Shaping a nanobody against a DUF2147 domain

The target was a DUF2147 domain-containing protein from Cytophagales: MLLLICSLFTYSLSPPAPQDIVGTWVNSEQNAHIEIYRDGDTYAGKIVWLKEPTNDQGEPWRDRNNPDESLQGRTIMGMPVLTGLRYDDGEYVDGTLYSAKQGGYADCDAELKSPDELELSISYSWLFSTTRTWTRL

The starting binder was a 118-residue nanobody: QVQLQESGGGLVQPGGSLRLSCAASGSLDDAIGVGWYRQVPGKERELVATITSKGIAVFADSARGRFTISRGNAKNTVYLQMNNLKPEDTAVYYCWSLRAELFPDETWGQGTQVTVSS

Predicted starting complex, target first:
């Protein structure tokens, strides 16, 4: 009976399930909420709230610096900012983060540090990388 | 919001040295890069040197071998040591940092003049 109890404790330390990333998250600067959802075989995220949703003229912010001219007219509200995160053995890898003000894309991996804490590993080049923490709403 | 303040510029003769300092109003721990750009009037700002969060330094060709870049112990200061200065190094030098996430910001200092003249 003791071996069975030990096995149950060991079993309960499994990595997060693929869907555990799903939900609404507050970004590191606390100026946006991101809804992460399943998108086919991967996970994606879109902005669902902005601390400052409009500019000084009362107009919605637009994605004017996007390298793709066909996207420059879209609003920042509702746009995708995470795409292509693939679940792999307890982590989310090979994703892309879009950074609107710079109009740039970066490689992004993610890991749940706890049920309510998501760590992003963001790589802009072989030299420039950083980590950020998002918290579940 | 982090603010950057440069110091250490001035007039120096060719072959001389200057050490520029950049003080940040807060921590640079989450910056993906910090460093120095320079601008000659009428031209675009150009990279001089950067240092990554992992301590890797990158230099423009014109600076390699003459300049060094380092972070201070307090993690909110960046230094540029400039040796063997040439008249071509005359410019306004700007401290720069990049914070990147959803809405990344470049942060620039006000600039400090470096003049290399005999």
């Amino acid at each position: 009976m003791l071996l069975l109890i030990c096995s149950l404790f060991t079993y309960s330390l499994s990595p997060p399930a693929p869907q555990d990333i799903v939900g609404t998250w507050v970004n590191s600067e606390q100026n946006a909420h991101i809804e992460i959802y399943r998108d086919g075989d991967t996970y994606a995220g879109k902005i669902v709230w902005l601390k400052e949703p409009t500019n000084d003229q009362g107009e919605p912010w637009r994605d004017r610096n996007n390298p793709d001219e066909s996207l420059q007219g879209r609003t920042i509200m509702g746009m995708p900012v995470l795409t292509g995160l693939r679940y792999d053995d307890g982590e989310y890898v090979d994703g892309t983060l879009y950074s609107a003000k710079q109009g740039g894309y970066a490689d992004c991996d993610a890991e749940l540090k706890s049920p309510d804490e998501l760590e992003l590993s963001i790589s802009y080049s072989w030299l420039f990388s950083t980590t950020r923490t998002w918290t579940r709403l | 919001q982090v603010q950057l303040q440069e110091s250490g510029g001035g007039l120096v003769q060719p072959g001389g040295s200057l050490r520029l300092s950049c003080a940040a109003s807060g921590s640079l721990d989450d910056a993906i890069g910090v460093g120095w750009y320079r601008q000659v009037p009428g031209k675009e700002r150009e990279l001089v040197a950067t240092i990554t969060s992992k301590g890797i330094a990158v230099f423009a060709d014109s600076a390699r071998g003459r300049f060094t870049i380092s972070r201070g112990n307090a993690k909110n200061t960046v230094y540029l040591q400039m040796n063997n200065l040439k008249p071509e190094d005359t410019a306004v030098y700007y401290c720069w940092s990049l914070r990147a996430e959803l809405f990344p910001d470049e942060t620039w200092g006000q600039g400090t003049q470096v003049t290399v003249s005999s």

Numbering is sequential along each chain. All structures were computed, and every statement about binding rests on a prediction for the interface, not on a measurement.

The site combined nonpolar strand residues, including Ile34, Ile47, Val81 and Trp134, with loops bearing Asn27 to Glu29, Ala100 to Gln102, and Tyr124 to Phe128. The binder's CDR3 reached the strands and all three loops, while CDR1 and CDR2 lay near target Phe128. Each trial swapped binder residues in the template, the best design so far.

Trial 1 combined T52W, E101H and P104Q. Thr52 had rested on target Leu127 and Phe128, Glu101 had hydrogen-bonded to target Asn27, Ser28 and Trp134, and Pro104 had lain against target Gln102. Predicted affinity decreased. No reliable pose emerged, and lost hydrogen bonds were only one possible cause.

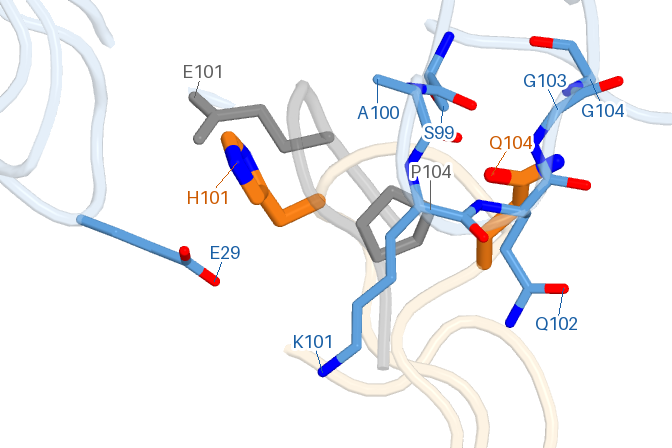
E101H and P104Q overlaid near target Glu29 and Gln102, with old side chains gray, new ones orange and target residues blue. Only one of the repeated predictions is pictured each time, with dashes for its possible hydrogen bonds; some don't hold up in repeat predictions, and the text doesn't count them.

Trial 2 made the single swap A100W, where alanine touched target Tyr124 and its backbone bonded to target Arg132. The modelled interaction got weaker. The binder could not be placed with confidence, suggesting too little room for an indole ring.

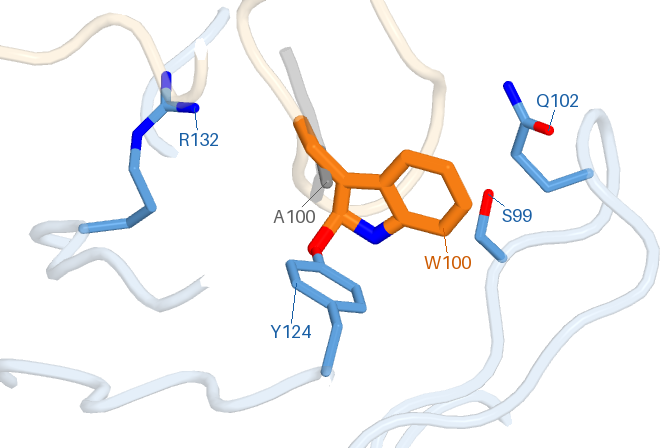
A100W beside target Tyr124 and Arg132.

Trial 3 paired T52N, against target Leu127 and Phe128, with P104L, against target Ser99, Lys101 and Gln102. Predicted affinity increased greatly, and this became the template. Asn52 added a hydrogen bond to the target's Leu127 backbone. Leu104 met target Tyr124 and made backbone bonds with target Ala100 and Gln102, plausibly helped by the amide hydrogen that proline lacks. Either swap could have driven the gain.

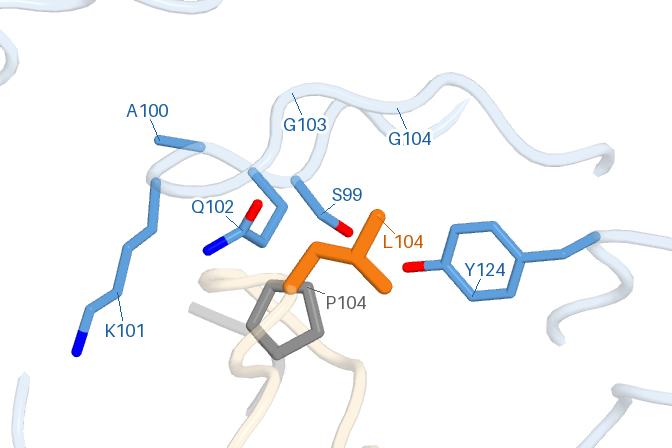
P104L among target Ala100, Gln102 and Tyr124.

Trial 4 introduced G33S, F103Y and L104M. Gly33 had grazed target Phe128, Phe103 had touched target Asn31, Ile76, Ala100 and Lys101, and Leu104 had met target Gln102 and Tyr124. The predicted effect was strongly negative. Without a dependable pose, any crowding from the added hydroxyls remained conjecture.

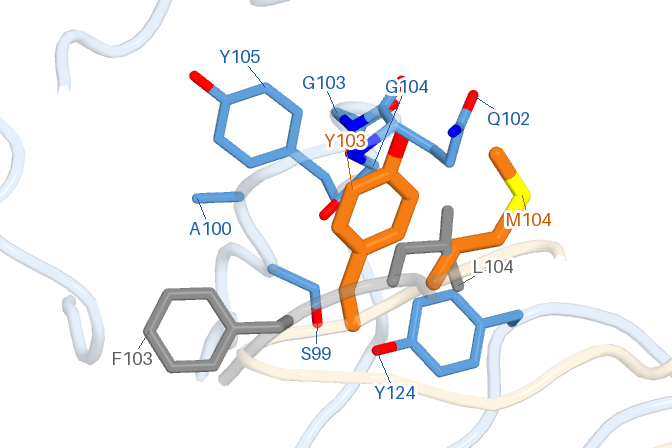
F103Y and L104M overlaid near target Gln102 and Tyr124.

Trial 5 joined A100S, beside target Tyr124, to F103L, which removed the ring near target Asn31 and Ile76. The variant was expected to be a much weaker binder. Its placement was uncertain; added polarity at 100 or reduced surface at 103 might have been responsible.

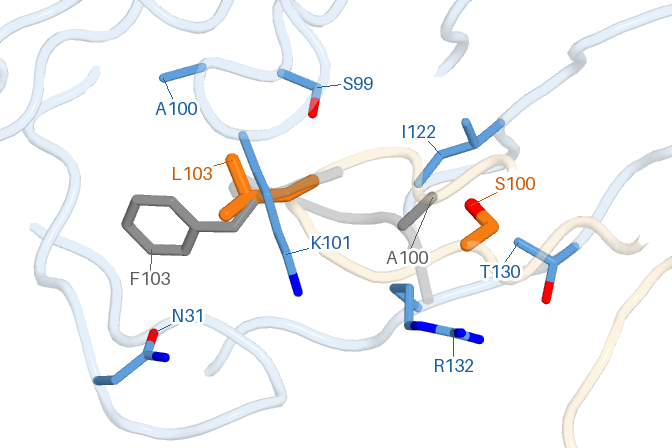
F103L and A100S near target Asn31, Lys101 and Arg132.

Trial 6 brought S53N, E101D and L104I. Ser53 had only brushed target Ser129, Glu101 had bonded to target Asn27, Ser28 and Trp134, and Leu104 had leaned on target Gln102 and Tyr124. The modelled interaction got stronger, and all three were kept. Asn53 bonded to the target's Ser129 backbone, while Ile104 gave up leucine's backbone bonds. Asp101 retained bonds to target Asn27 and Trp134 and engaged the backbone of both Ser28 and Glu29. The shorter acid may have fitted that loop better, despite the like charge nearby.

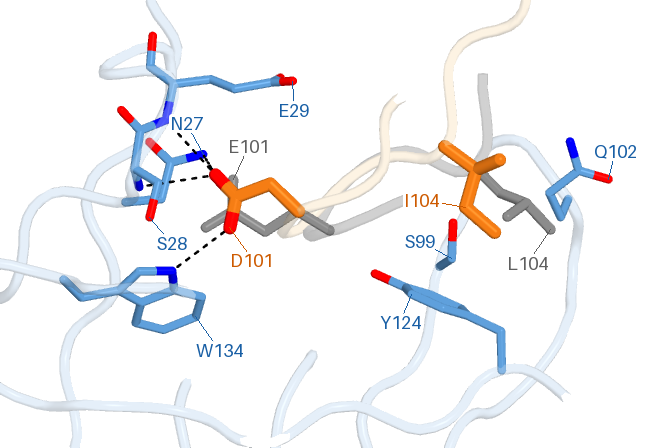
E101D and L104I with target Asn27, Glu29, Tyr124 and Trp134.

Trial 7 comprised R99H, A100Y and D101F. Arg99 had no lasting target contact, Ala100 adjoined target Tyr124, and Asp101 bonded to the target's Asn27 loop. Predicted affinity fell steeply. No convincing pose was found, perhaps because rings crowded position 100 and erased the side-chain bonds at 101.

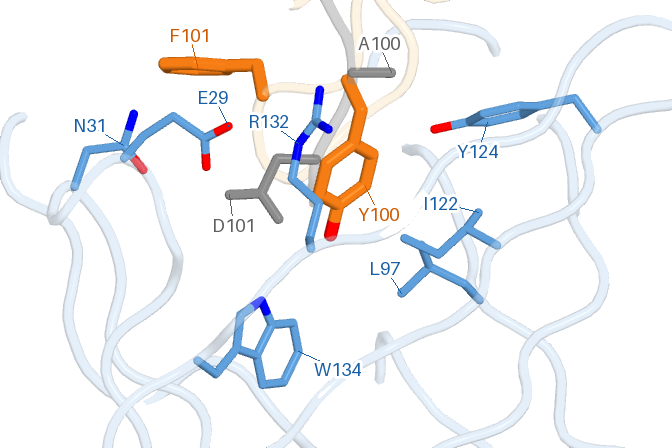
D101F and A100Y near target Glu29, Tyr124 and Trp134.

Trial 8 coupled L98A, against target Phe128, with F103P, against target Asn31 and Lys101. Predicted affinity was essentially unchanged, and the template stayed. Ala98 lost contact, Pro103 met target Gln102 and Gly104, and the pose shifted. New contacts between binder Leu102 and target Leu97 and Ser99 may have offset the losses.

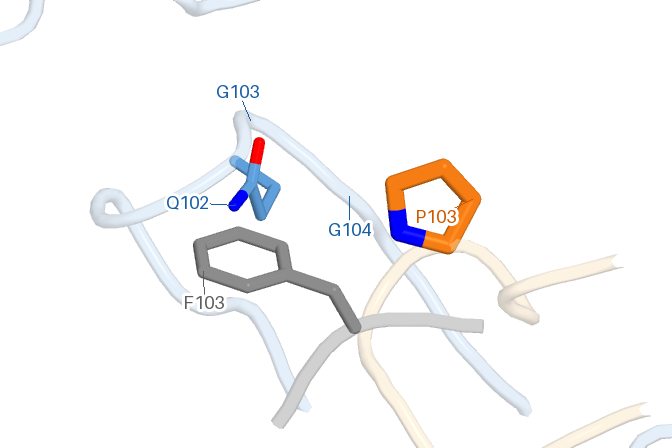
F103P by target Gln102 and Gly104, with the old binder overlaid on the new pose.

Trial 9 tested G33N, at the edge of target Phe128, with L102V, where leucine nestled among target Ile34, Ile47, Val81 and Trp134. The modelled interaction became far weaker. The pose was unresolved; valine may have underfilled the pocket, or asparagine may have strained CDR1.

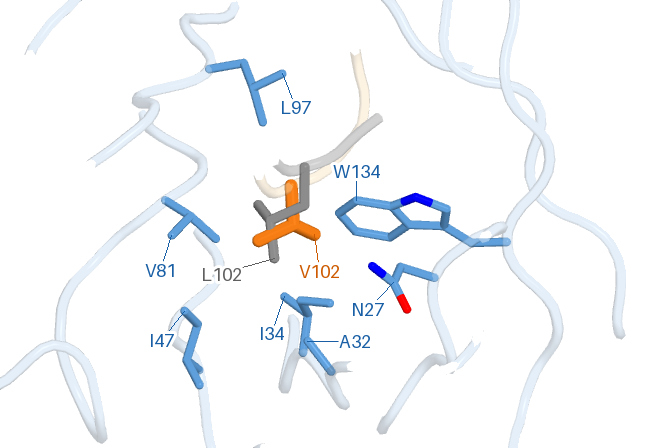
L102V amid target Ile34, Ile47, Val81 and Trp134.

Trial 10 combined I104L, against target Ser99, Gln102 and Tyr124, with D105V, at an acid that paired with target Lys101 but also lay near target Glu29. The predicted effect was positive, giving a new template. Leu104 regained its backbone bonds, Val105 made only glancing contact, and binder Arg99 now lay against target Glu29. Those bonds and relief of charge repulsion may have outweighed the lost salt bridge.

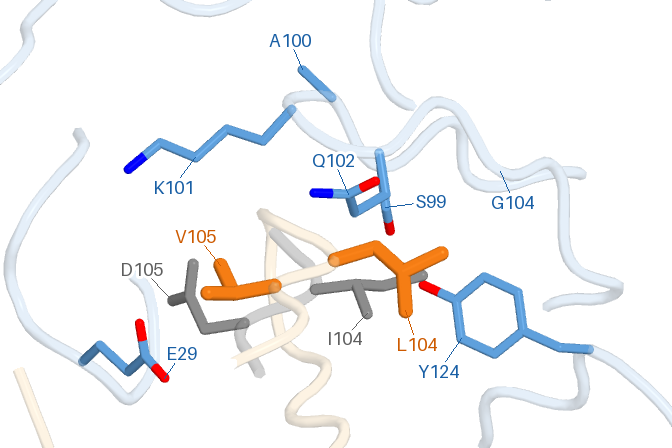
I104L and D105V near target Glu29, Lys101 and Gln102.

Trial 11 paired I32K, against target Tyr124, Phe128 and Thr130, with L102H, in the pocket by target Ile34 and Trp134. A much weaker binder was expected. No trustworthy pose formed, plausibly because both swaps put polar groups against nonpolar surfaces.

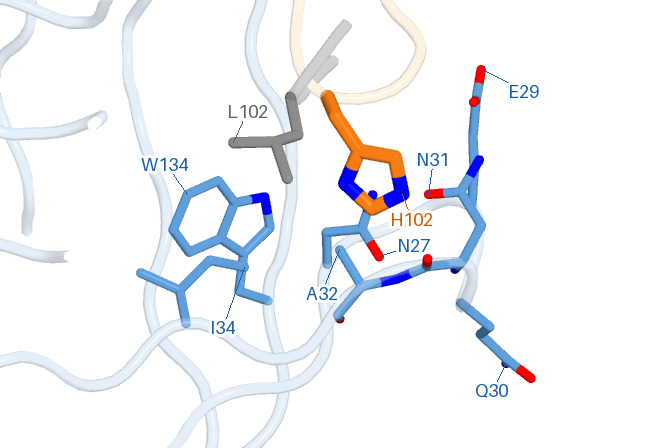
L102H overlaid near target Asn27, Ile34 and Trp134.

Trial 12 made N53G, R99E and F103H. Asn53 had bonded to target Ser129, Arg99 had formed a salt bridge with target Glu29, and Phe103 had touched target Asn31 and Ile47. Predicted affinity decreased sharply. The pose was indeterminate, though an acid facing target Glu29 was one likely liability.

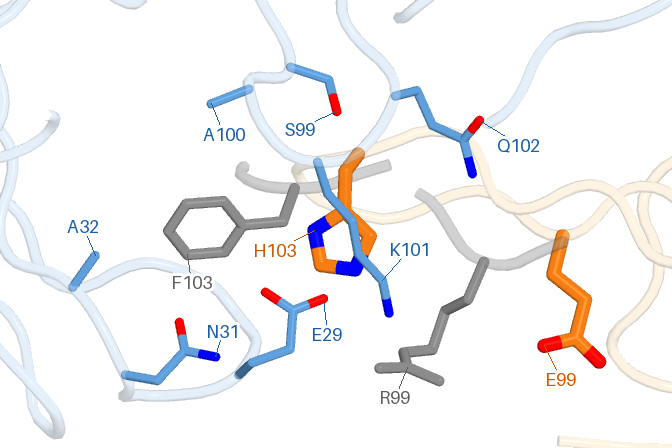
F103H and R99E near target Glu29, Asn31 and Lys101.

Trial 13 joined I56Y, on target Trp126 and Leu127, to R99K, at the salt bridge with target Glu29. The predicted effect was heavily negative. Tyr56 kept the same partners, but Lys99 held no stable contact, and binder residues 101 and 102 lost backbone bonds to target Ser99. Positive charge alone apparently could not replace arginine, although the tyrosine may also have cost something.

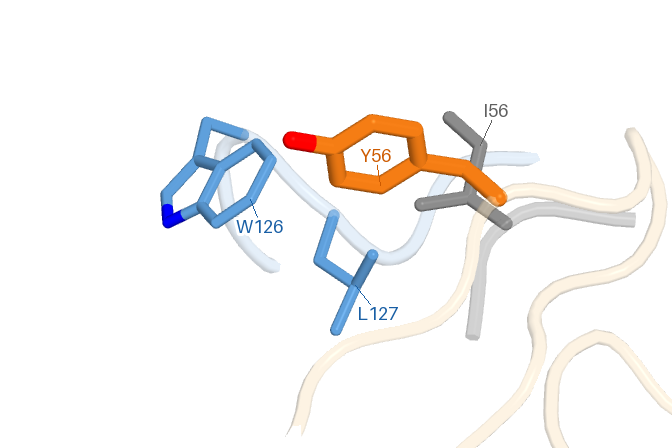
I56Y beside target Trp126 and Leu127.

Trial 14 introduced A100P and L104P. Both old residues touched target Tyr124, and Leu104 made backbone bonds to target Ala100 and Gln102. The modelled interaction weakened greatly. No firm pose resulted; two prolines would remove amide hydrogens and could distort CDR3.

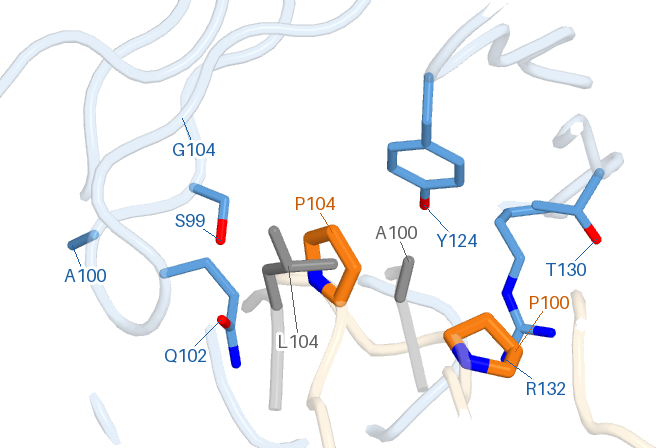
L104P and A100P near target Ala100, Gln102 and Tyr124.

Trial 15 changed one residue, D30G, where aspartate scarcely reached target Arg132. Predicted affinity increased, and the swap was carried forward. Gly30 bonded to that arginine through its backbone, and binder Lys54 gained a bond to target Ser129. Glycine's flexibility probably let CDR1 settle more favorably.

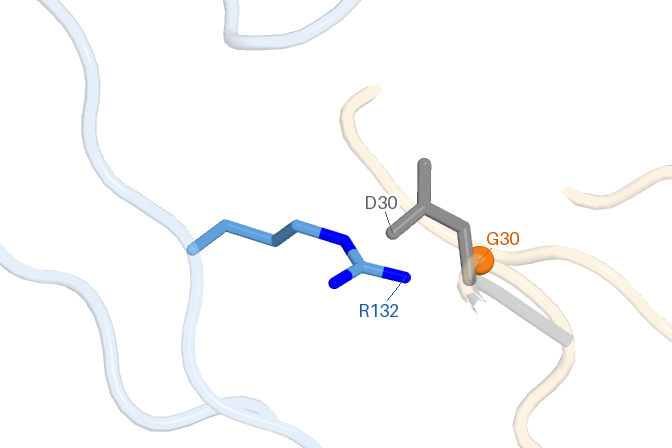
D30G beside target Arg132.

Trial 16 combined N53S, A100T and L102K, at residues touching target Ser129, Tyr124 and the Ile34 pocket, respectively. This was expected to be a far weaker binder. It had no credible pose, and burying lysine's charge was a plausible cause.

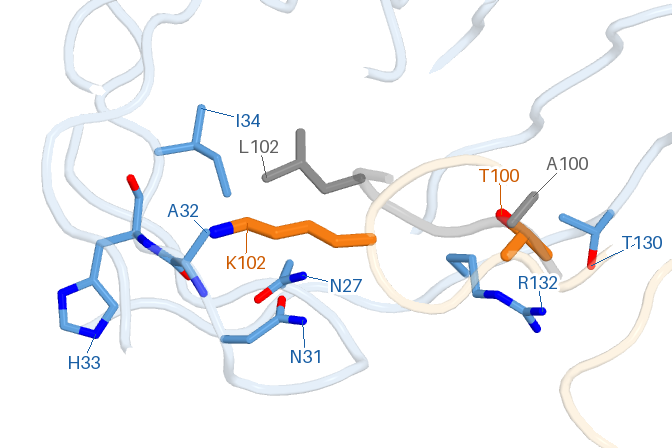
L102K and A100T overlaid near target Ile34 and Arg132.

Trial 17 paired T50S, just touching target Leu127, with F103K, whose ring had spanned target Ala32, Ile47, Leu50 and Ile76. Predicted affinity dropped substantially. Ser50 changed little, but Lys103 left the nonpolar patch and bonded to the target's Gln102 backbone. The pose shifted and the salt bridge to target Glu29 vanished, so one new bond seemingly could not cover the losses.

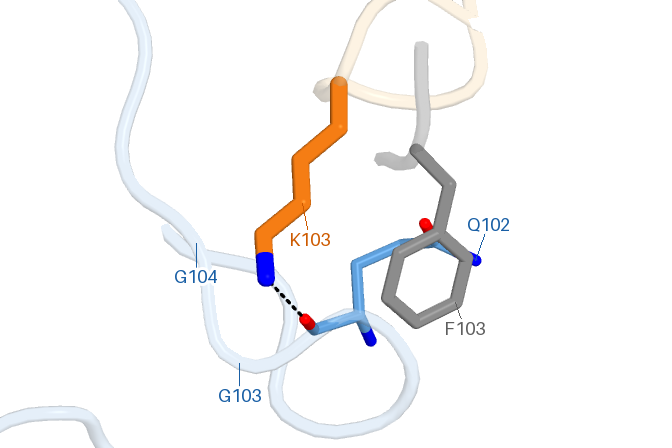
F103K by target Gln102 and Gly104, with the old binder overlaid on the new pose.

Trial 18 tested N52W, at the bond to the target's Leu127 backbone, with E106Q, against target Gln102. The modelled interaction got much weaker. The pose was uncertain, as with tryptophan at 52 in trial 1, hinting at excess bulk, though neither trial isolated it.

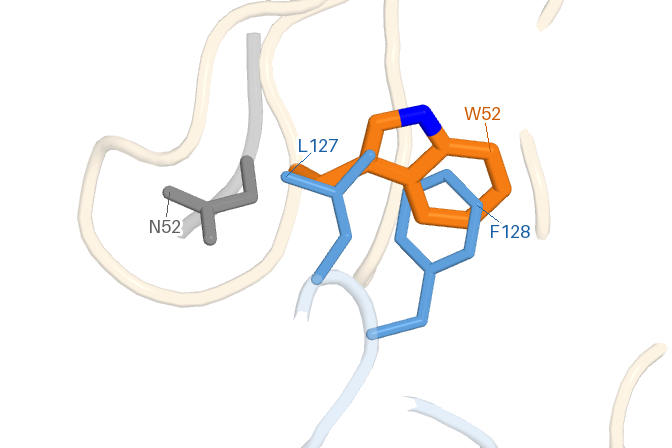
N52W overlaid near target Leu127 and Phe128.

The best design carried D30G, T52N, S53N, E101D, P104L and D105V. It had a confidently modelled interface and was expected to be a far stronger binder than the start: QVQLQESGGGLVQPGGSLRLSCAASGSLDGAIGVGWYRQVPGKERELVATINNKGIAVFADSARGRFTISRGNAKNTVYLQMNNLKPEDTAVYYCWSLRADLFLVETWGQGTQVTVSS

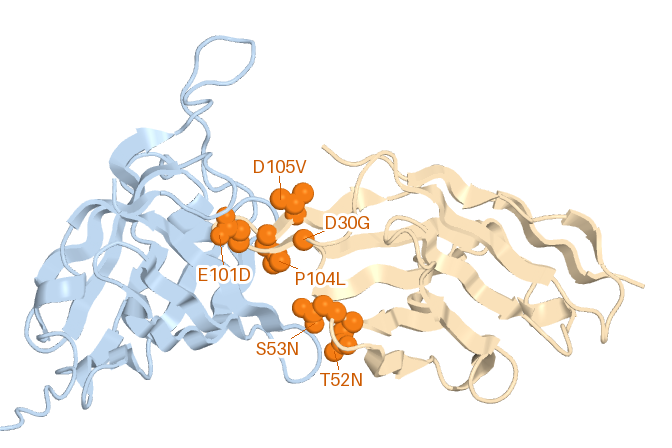
The final complex, with the target pale blue, the binder pale orange and changed side chains as orange spheres.

The predictions favored an interface carried by CDR3: arginine at 99 facing target Glu29, small alanine at 100, aspartate at 101 bonding to target Asn27 and Trp134, and leucine at 102 filling the nonpolar pocket. Phenylalanine at 103 covered the adjoining patch, though proline was tolerated in a shifted pose. Leucine at 104 offered backbone bonds, with uncharged valine beside it. Outside CDR3, they favored glycine at 30, nonpolar Ile32 and Ile56 on the target's aromatic loop, and asparagines at 52 and 53 bonding to the target's backbone.

They disfavored bulk at 52 and 100, polar or shorter side chains at 102, lysine at 103, and loss of Arg99. Only A100W and D30G were tested alone, so the other preferences remained inferences from combined swaps.